Tuning an antibody Fv against a putative pterin-4-alpha-carbinolamine dehydratase

The surface this Fv covers is mostly helical, with the target's N-terminal tail along one edge. It mixes exposed hydrophobic side chains with many glutamates and several arginines. The target is a putative pterin-4-alpha-carbinolamine dehydratase from Actinomycetes. Every structure and binding outcome here is computed, and none is measured.

Target sequence: MSLRTPLTSESVTERLGDTGWSGDTAEISRTYAVEYDTAIRIVAEVGVAAIELEHRPDIDIRWDRLRFAMTTHTAGDVVTELDFALAERINEIARRHGAQAVS

Starting Fv: VH: EVQLVESGGGLVQPGGSLRLSCAASGFTISNAIMHWVRQAPGKGLEWVAYIAALLLFTYYADSVKGRFTISADTSKNTAYLQMNSLRAEDTAVYYCARFLLISSEYGGSYWGQGTLVTVSS VL: DIQMTQSPSSLSASVGDRVTITCRASQSSDYFTAWYQQKPGKAPKLLIYSGSNLASGVPSRFSGSRSGTDFTLTISSLQPEDFATYYCQQRGALDGTFGQGTKVEIK

In silico complex, binder last:
Amino acid sequence: MSLRTPLTSESVTERLGDTGWSGDTAEISRTYAVEYDTAIRIVAEVGVAAIELEHRPDIDIRWDRLRFAMTTHTAGDVVTELDFALAERINEIARRHGAQAVS
Amino acid sequence: EVQLVESGGGLVQPGGSLRLSCAASGFTISNAIMHWVRQAPGKGLEWVAYIAALLLFTYYADSVKGRFTISADTSKNTAYLQMNSLRAEDTAVYYCARFLLISSEYGGSYWGQGTLVTVSS
Amino acid sequence: DIQMTQSPSSLSASVGDRVTITCRASQSSDYFTAWYQQKPGKAPKLLIYSGSNLASGVPSRFSGSRSGTDFTLTISSLQPEDFATYYCQQRGALDGTFGQGTKVEIK
Repeated sequence: MSLRTPLTSESVTERLGDTGWSGDTAEISRTYAVEYDTAIRIVAEVGVAAIELEHRPDIDIRWDRLRFAMTTHTAGDVVTELDFALAERINEIARRHGAQAVS
Repeated sequence: EVQLVESGGGLVQPGGSLRLSCAASGFTISNAIMHWVRQAPGKGLEWVAYIAALLLFTYYADSVKGRFTISADTSKNTAYLQMNSLRAEDTAVYYCARFLLISSEYGGSYWGQGTLVTVSS
Repeated sequence: DIQMTQSPSSLSASVGDRVTITCRASQSSDYFTAWYQQKPGKAPKLLIYSGSNLASGVPSRFSGSRSGTDFTLTISSLQPEDFATYYCQQRGALDGTFGQGTKVEIK
């Protein structure tokens, strides 16, 4: 099956627990507390991941908060394995930069 | 059809320099992350560097930092590896590669044939 | 930094045997692991991506699995053309670390 196949509610719930992300079958998100300049470095590295995955998150930097949110628009605006692959990469990048998840 | 063709390998003395080329076809390198991976004779695979040309972002393995420079000429759809201050331990076959780890449309990775660099006095 | 420990470094097996190769990574990943086959004088060939997905054209006797940070490649019934060296890889955001390789020799 394609990594762009919509996930069931049960699968999304399990993966949210595994990754520490929040959301539902429509969208997943996570917010980090991090200094602005460090957030910029995180976003640059997330950009590299997005190119390799051909999948891009919504990104908000608001002073000392960095939020990522994503869904798979080409699968009908629902969460897929691809959204969780990007979430795993974001978790790795954020951890390496010392960003602390706050939601 | 995706193809990657390396060139520029050869015999060079320690302390010398070489520039490797990776000519790409079947995709636009500005939309990709291009990697160099090397393999010393009889040894395993070692990642060397990558470039995200669109983002002006490069990254290097510790073993080559300060000596190697990866670059891209998007008008020629070609990536380069400039290797300076070469050492005997840099002797290897050098591959360029494009990794598509998640995309089901491509299902994998693409590698060139490799080009041999021998660093010997 | 991702560190990979691949075992065994080599093995000998007969045609028809079940062969298991293991990589232990310093970090777990559901999506960013791969297995490669390399024959002498050739570039590596992707076998398994994203943990357990077969690459295009790869025979179904190959499978991949994960338990925590342990990643396993299994060949269910070894064939003569499976003589090769196998590498695991885990890709981080900045690098891609390969295991040391496992040389599979046919008895």

Binder residues carry HC (heavy chain) or LC (light chain), and residues without a prefix belong to the target. Numbering runs sequentially along each chain, not by an antibody scheme. Each variant is built on, and compared with, the current lead, initially the starting Fv.

1. LC Tyr31 to Phe and LC Leu94 to Gly. The tyrosine, in CDR-L1, hydrogen bonds to Arg15 and Glu81 and rests against Phe84, Ala85 and Glu88. The leucine, in CDR-L3, lies against Glu45 and Arg96. Predicted affinity is lower, so the lead stands. The variant cannot be placed reliably on the target. One swap removes a hydrogen-bonding hydroxyl and the other a whole side chain, and either could be responsible.

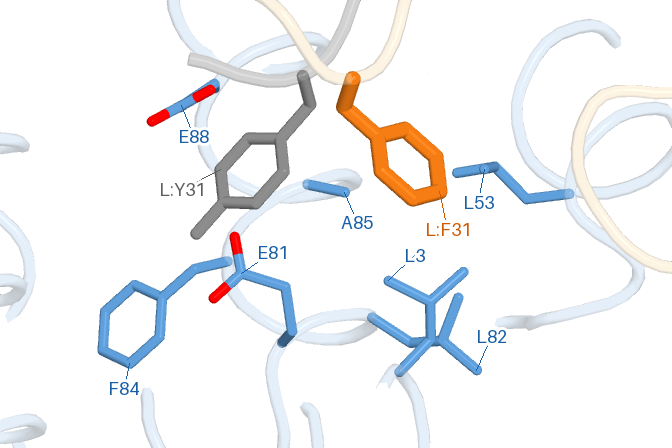
LC Tyr31 to Phe near Glu81, Phe84 and Glu88, with the old side chain gray, the new one orange and target residues blue. In every panel, a dashed line is a polar contact in that particular model; the text follows the consensus of the predictions, so the two can differ.

2. LC Tyr31 to His and LC Arg91 to Glu. The tyrosine reaches Arg15 and Glu81. The arginine, in CDR-L3, forms a salt bridge with Glu52 and a backbone hydrogen bond to Arg89, despite their like charges. The pair is predicted to be strongly deleterious and is dropped. No dependable binding mode emerges. Plausibly the new glutamate repels Glu52, while histidine is too short to replace tyrosine.

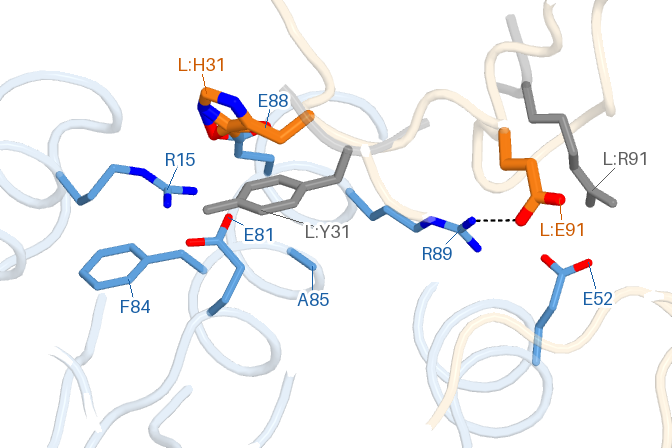
LC Tyr31 to His and LC Arg91 to Glu, with Arg15, Glu52, Glu81 and Arg89.

3. HC Leu55 to Phe and LC Ala93 to Val. The leucine, in CDR-H2, covers Gly47, Val48 and Ile51. The alanine, in CDR-L3, touches Ile93 and hydrogen bonds to Glu92 through the backbone. This variant is predicted to bind far more weakly and is set aside. Its position on the target is uncertain. Both swaps add bulk, so crowding is possible, but this result cannot say where.

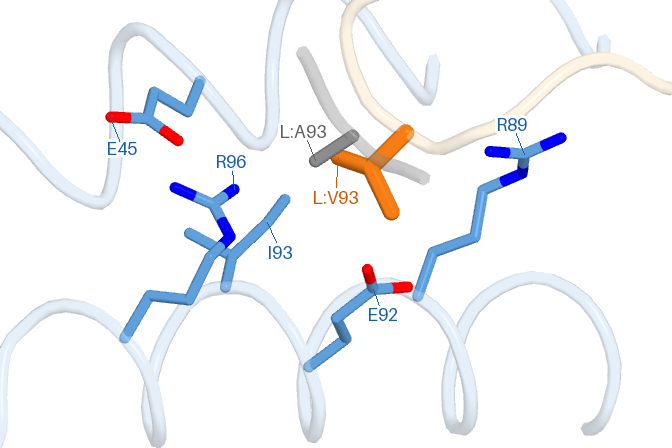
LC Ala93 to Val beside Glu92, Ile93 and Arg96.

4. HC Leu55 to Met and LC Phe32 to Met. The leucine sits on the Val48 and Ile51 patch, and the CDR-L1 phenylalanine nestles among Leu53, Ala85, Glu88 and Arg89. The swaps are expected to hurt badly, and neither is kept. The model settles on no clear complex. Methionine is hydrophobic too, but its flexible chain may substitute poorly for a branched or flat shape.

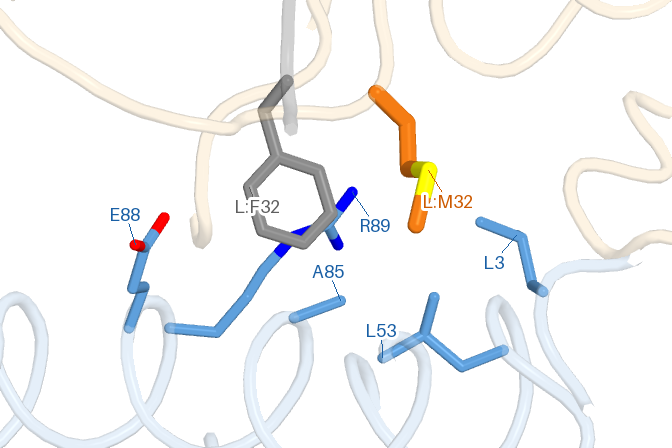
LC Phe32 to Met among Leu53, Ala85, Glu88 and Arg89.

5. HC Gly107 to Thr. This CDR-H3 glycine makes no consistent contact with the target. The swap is predicted to be beneficial, and the variant becomes the current lead. The threonine does not engage the target either, but HC Leu54 now meets Ile51, HC Leu101 meets Leu53 and LC Tyr31 reaches Leu3, while LC Leu94 loses Glu45. The effect looks indirect: threonine restricts the backbone more than glycine and may steady the loop.

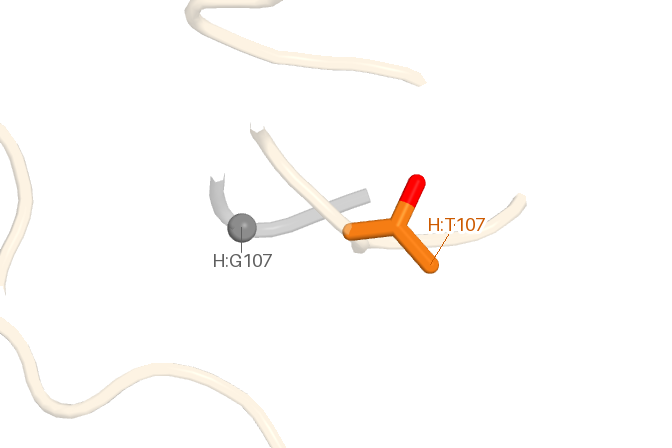
HC Gly107 to Thr, with no target residue near enough to draw.

6. HC Ile102 to Tyr and LC Tyr31 to Ala. In the lead, the CDR-H3 isoleucine contacts Leu3 and Leu82. The tyrosine spans Leu3, Phe84, Ala85 and Glu88 and hydrogen bonds to Glu81. Predicted affinity is much lower, so the lead is unchanged. HC Tyr102 keeps both contacts and adds Leu53, but LC Ala31 only grazes the target. LC Gln27 gains a hydrogen bond to Glu92, while HC Arg98 loses its salt bridge to Glu54 and HC Leu54 and HC Leu101 lose their contacts. Removing the LC ring is the likelier cause, though it is not isolated.

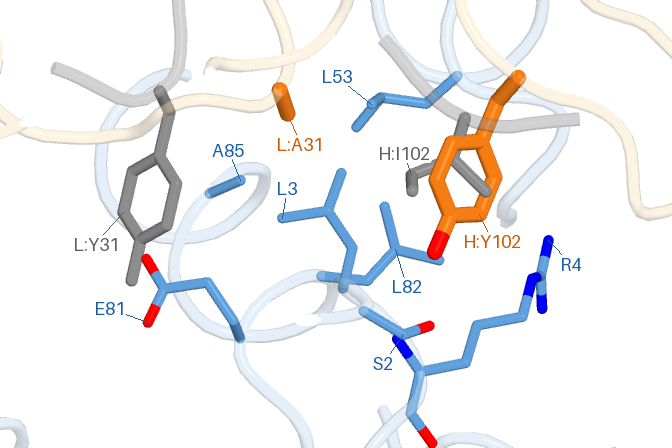
HC Ile102 to Tyr and LC Tyr31 to Ala, with Leu3, Leu53, Glu81 and Leu82.

7. LC Phe32 to Glu and LC Asn53 to Arg. The phenylalanine now sits among Glu52, Leu53, Ala85 and Arg89, and the CDR-L2 asparagine just brushes Met1. The combination is predicted to destabilize the complex severely and is discarded. There is no trustworthy placement to inspect. A carboxylate probably suits a partly hydrophobic site beside Glu52 poorly, and the arginine's share is unknown.

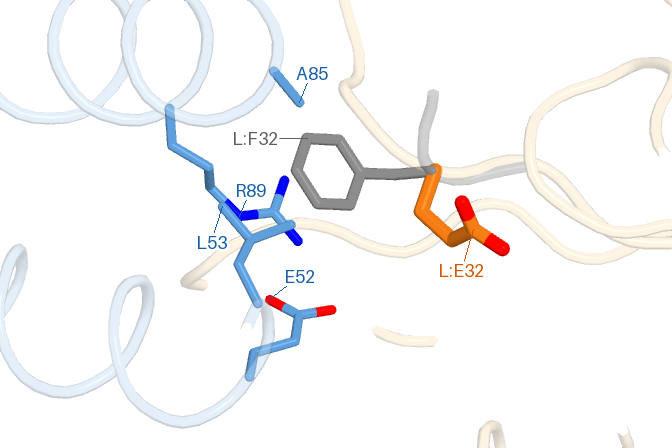
LC Phe32 to Glu, overlaid on the lead's pose, with Glu52, Leu53, Ala85 and Arg89.

8. LC Phe32 to Trp and LC Ala93 to Trp. The phenylalanine occupies the site by Leu53 and Ala85, and the alanine sits against Glu92 and Ile93. Binding is predicted to be far weaker, and both swaps are left behind. The docking is unresolved. An indole may be too large for either site, or for both.

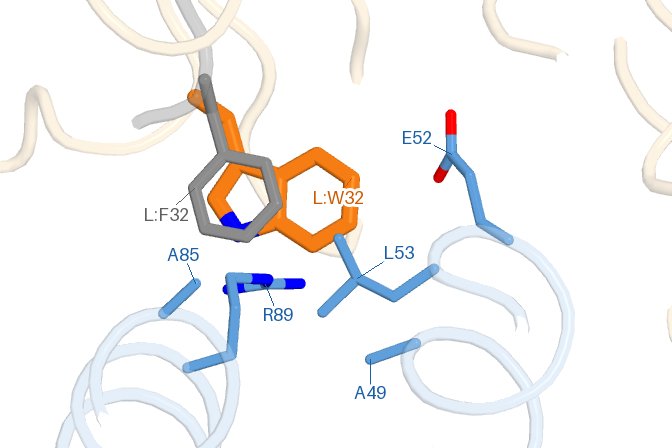
LC Phe32 to Trp near Ala49, Glu52, Leu53, Ala85 and Arg89.

9. HC Leu54 to Phe and LC Tyr31 to Ile. The CDR-H2 leucine touches Ile51, and the tyrosine stretches from Leu3 to Glu88, bonding to Glu81. A large drop in affinity is predicted, so the lead stays. No reliable complex is modelled. Isoleucine has neither ring nor hydroxyl, and like Phe, His and Ala here it cannot reproduce tyrosine's reach and bonding together. The HC swap may also contribute.

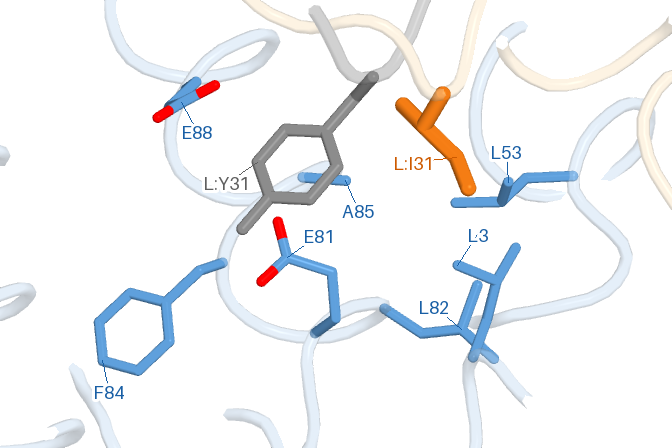
LC Tyr31 to Ile, with Leu3, Glu81, Phe84, Ala85 and Glu88.

10. LC Ala93 to Lys. The alanine lies close against Glu92 and Ile93, with a backbone hydrogen bond to the glutamate. On its own, this swap is predicted to be highly deleterious, and it is not kept. The binding mode becomes uncertain. Although lysine might pair with Glu92, it is probably too long for this spot, and Arg89 and Arg96 are nearby to repel it.

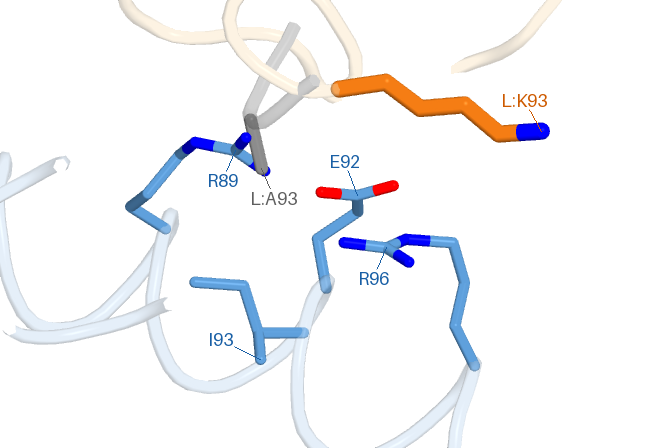
LC Ala93 to Lys, with Arg89, Glu92, Ile93 and Arg96.

11. HC Phe99 to Arg and LC Phe32 to Asn. The former, in CDR-H3, has no persistent target contact, while the latter leans on Glu52, Leu53, Ala85 and Arg89. Together they are expected to hurt greatly, and the lead holds. The Fv finds no well-defined placement. Asparagine would give up the ring's hydrophobic surface, and the arginine could disturb the Fv's own packing.

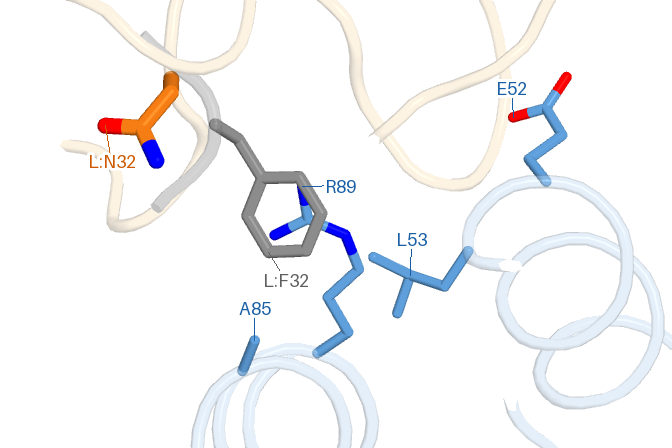
LC Phe32 to Asn among Glu52, Leu53, Ala85 and Arg89.

12. LC Ala93 to Tyr. The starting point is again a methyl group against Glu92 and Ile93. Predicted affinity falls sharply, so the alanine stays. No new contacts can be read with confidence. Since an uncharged ring fares as poorly as lysine, size looks like the shared problem.

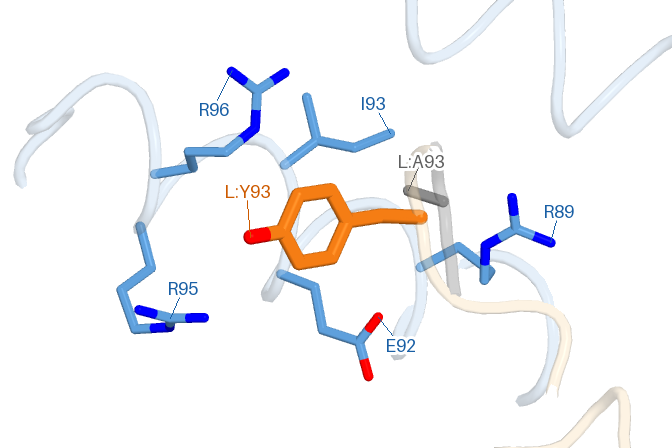
LC Ala93 to Tyr near Arg89, Glu92, Ile93 and Arg96.

13. HC Ile33 to Leu and LC Asn53 to Tyr. The CDR-H1 isoleucine contacts Val48, Ile51 and Glu52, and the asparagine makes only glancing contact with Met1. The variant is predicted to bind more tightly and takes over as the current lead. HC Leu33 keeps the same partners, while LC Tyr53 lies along Met1, Ser2 and Leu3. Framework LC Tyr49 also reaches Leu3, although HC Leu101 loses Leu53 and HC Ile102 loses Leu82. Better coverage of the N-terminal tail is a reasonable explanation, but neither swap is tested alone.

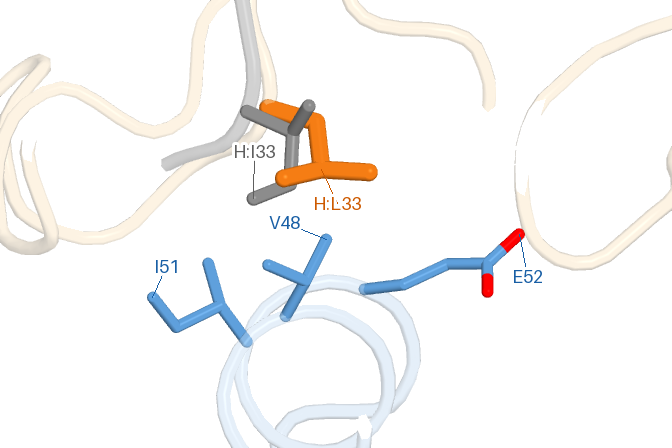
HC Ile33 to Leu against Val48, Ile51 and Glu52.

14. LC Asp30 to Ser and LC Ala93 to Val. The CDR-L1 aspartate has no stable contact in the current lead, though it sat near the like-charged Glu88 in the starting Fv. The alanine still meets Glu92 and Ile93. The pair is predicted to stabilize the complex, and both swaps carry forward. LC Ser30 and LC Tyr31 make backbone hydrogen bonds to Glu88, LC Phe32 touches it, and LC Tyr53 bonds to Glu81. LC Val93 keeps the alanine's contacts, while LC Gly92 loses its backbone bond to Arg89. Removing the negative charge may let CDR-L1 settle against Glu88. Valine evidently can fit, which points to HC Phe55 as the trouble in variant 3, though the background differs.

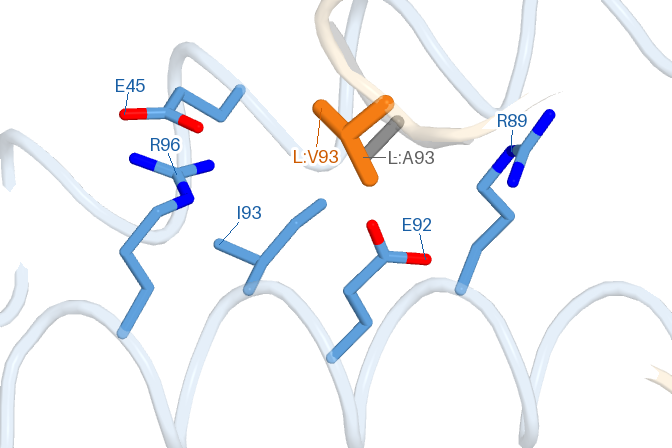
LC Ala93 to Val, with Arg89, Glu92, Ile93 and Arg96.

15. HC Asn31 to Leu and LC Leu94 to Gln. The CDR-H1 asparagine skims Ile51 and Glu54, and the leucine rests against Arg96. Predicted binding is much weaker, and the variant is dropped. HC Leu31 only brushes Ile51, LC Gln94 gives up Arg96 for a faint touch on Glu45, and LC Tyr31 loses Leu3. As with glycine in variant 1, losing leucine's nonpolar contact with the arginine may matter, but both results involve a second swap.

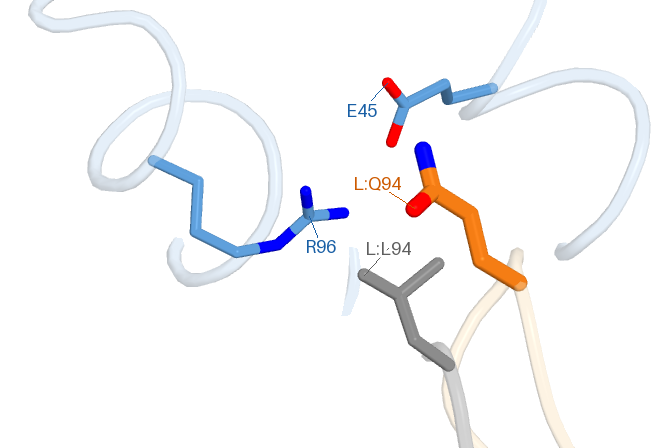
LC Leu94 to Gln, with Glu45 and Arg96.

16. HC Leu33 to Met and LC Ser29 to His. The leucine covers Val48, Ile51 and Glu52, and the CDR-L1 serine hydrogen bonds to Glu88. These swaps are predicted to destabilize the complex substantially, so the lead remains. HC Met33 misses Ile51, and LC His29 bonds to and leans on Glu92 instead of Glu88. LC Tyr31 loses Leu3, LC Phe32 loses Glu88 and LC Tyr53 loses its bond to Glu81. The larger histidine may shift the light chain, with the methionine possibly adding to the cost.

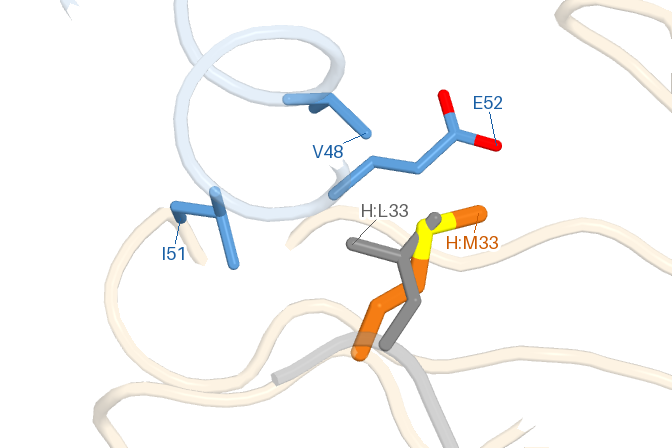
HC Leu33 to Met beside Val48, Ile51 and Glu52.

17. LC Ser29 to Asn. The serine's contact is its hydrogen bond to Glu88. Predicted affinity is lower, and the serine is retained. The asparagine hardly reaches Glu88. LC Ser30 picks up a hydrogen bond to it and LC Val93 gains Arg89, but LC Phe32 loses Glu88 and HC Tyr50 loses Val48. Like histidine, asparagine can donate hydrogen bonds, yet serine's short hydroxyl seems to suit this geometry better.

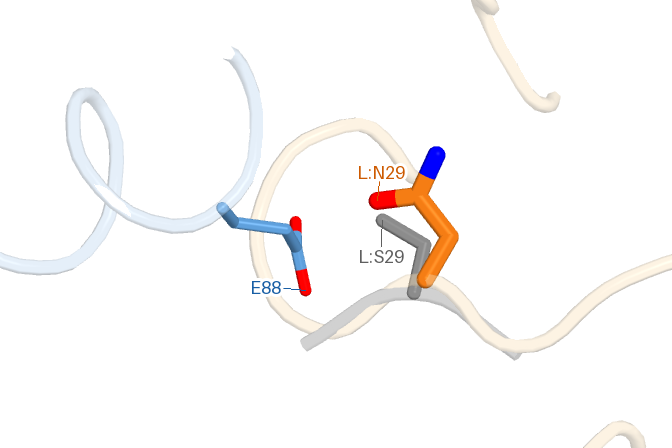
LC Ser29 to Asn next to Glu88.

The best design overall is variant 14, which carries HC Ile33 to Leu, HC Gly107 to Thr, LC Asp30 to Ser, LC Asn53 to Tyr and LC Ala93 to Val. It is predicted to bind far more tightly than the starting Fv, with a confidently modelled interface.

Final Fv: VH: EVQLVESGGGLVQPGGSLRLSCAASGFTISNALMHWVRQAPGKGLEWVAYIAALLLFTYYADSVKGRFTISADTSKNTAYLQMNSLRAEDTAVYYCARFLLISSEYTGSYWGQGTLVTVSS VL: DIQMTQSPSSLSASVGDRVTITCRASQSSSYFTAWYQQKPGKAPKLLIYSGSYLASGVPSRFSGSRSGTDFTLTISSLQPEDFATYYCQQRGVLDGTFGQGTKVEIK

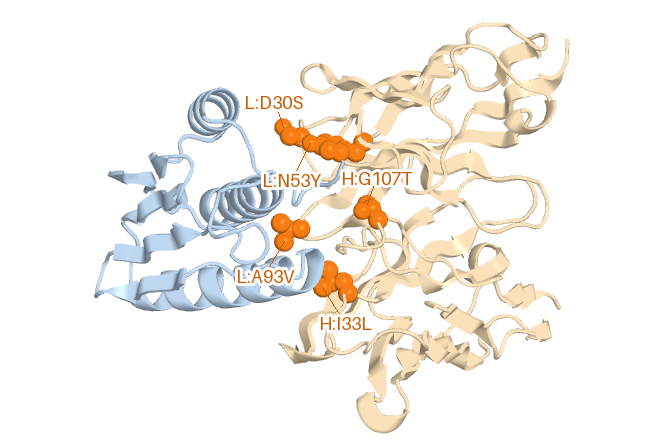
The whole final complex, with the target pale blue, the binder pale orange and the side chains that differ from the start as orange spheres.

So what does this target want? On the patch around Val48 and Ile51, the predictions favor branched aliphatic side chains at HC Leu33, HC Leu54 and HC Leu55, flanked by HC Tyr50 and HC Phe57. Along the helix from Glu81 to Arg96, they favor small, uncharged serines at LC 29 and LC 30, a ring with a hydroxyl at LC Tyr31, a plain phenyl ring at LC Phe32, a compact Ala or Val at LC 93 and a nonpolar LC Leu94. LC Tyr49, LC Tyr53 and HC Ile102 cover the N-terminal tail, while LC Arg91 and HC Arg98 pair with Glu52 and Glu54. Away from the interface, threonine is favored over glycine at HC 107.

The predictions argue against long or bulky side chains at LC 93 and larger ones at LC 29. They also disfavor acidic residues facing Glu52 or Glu88, methionine in place of the contacting leucines, and replacing LC Tyr31 or LC Phe32, although these conclusions rest on paired swaps and are less certain.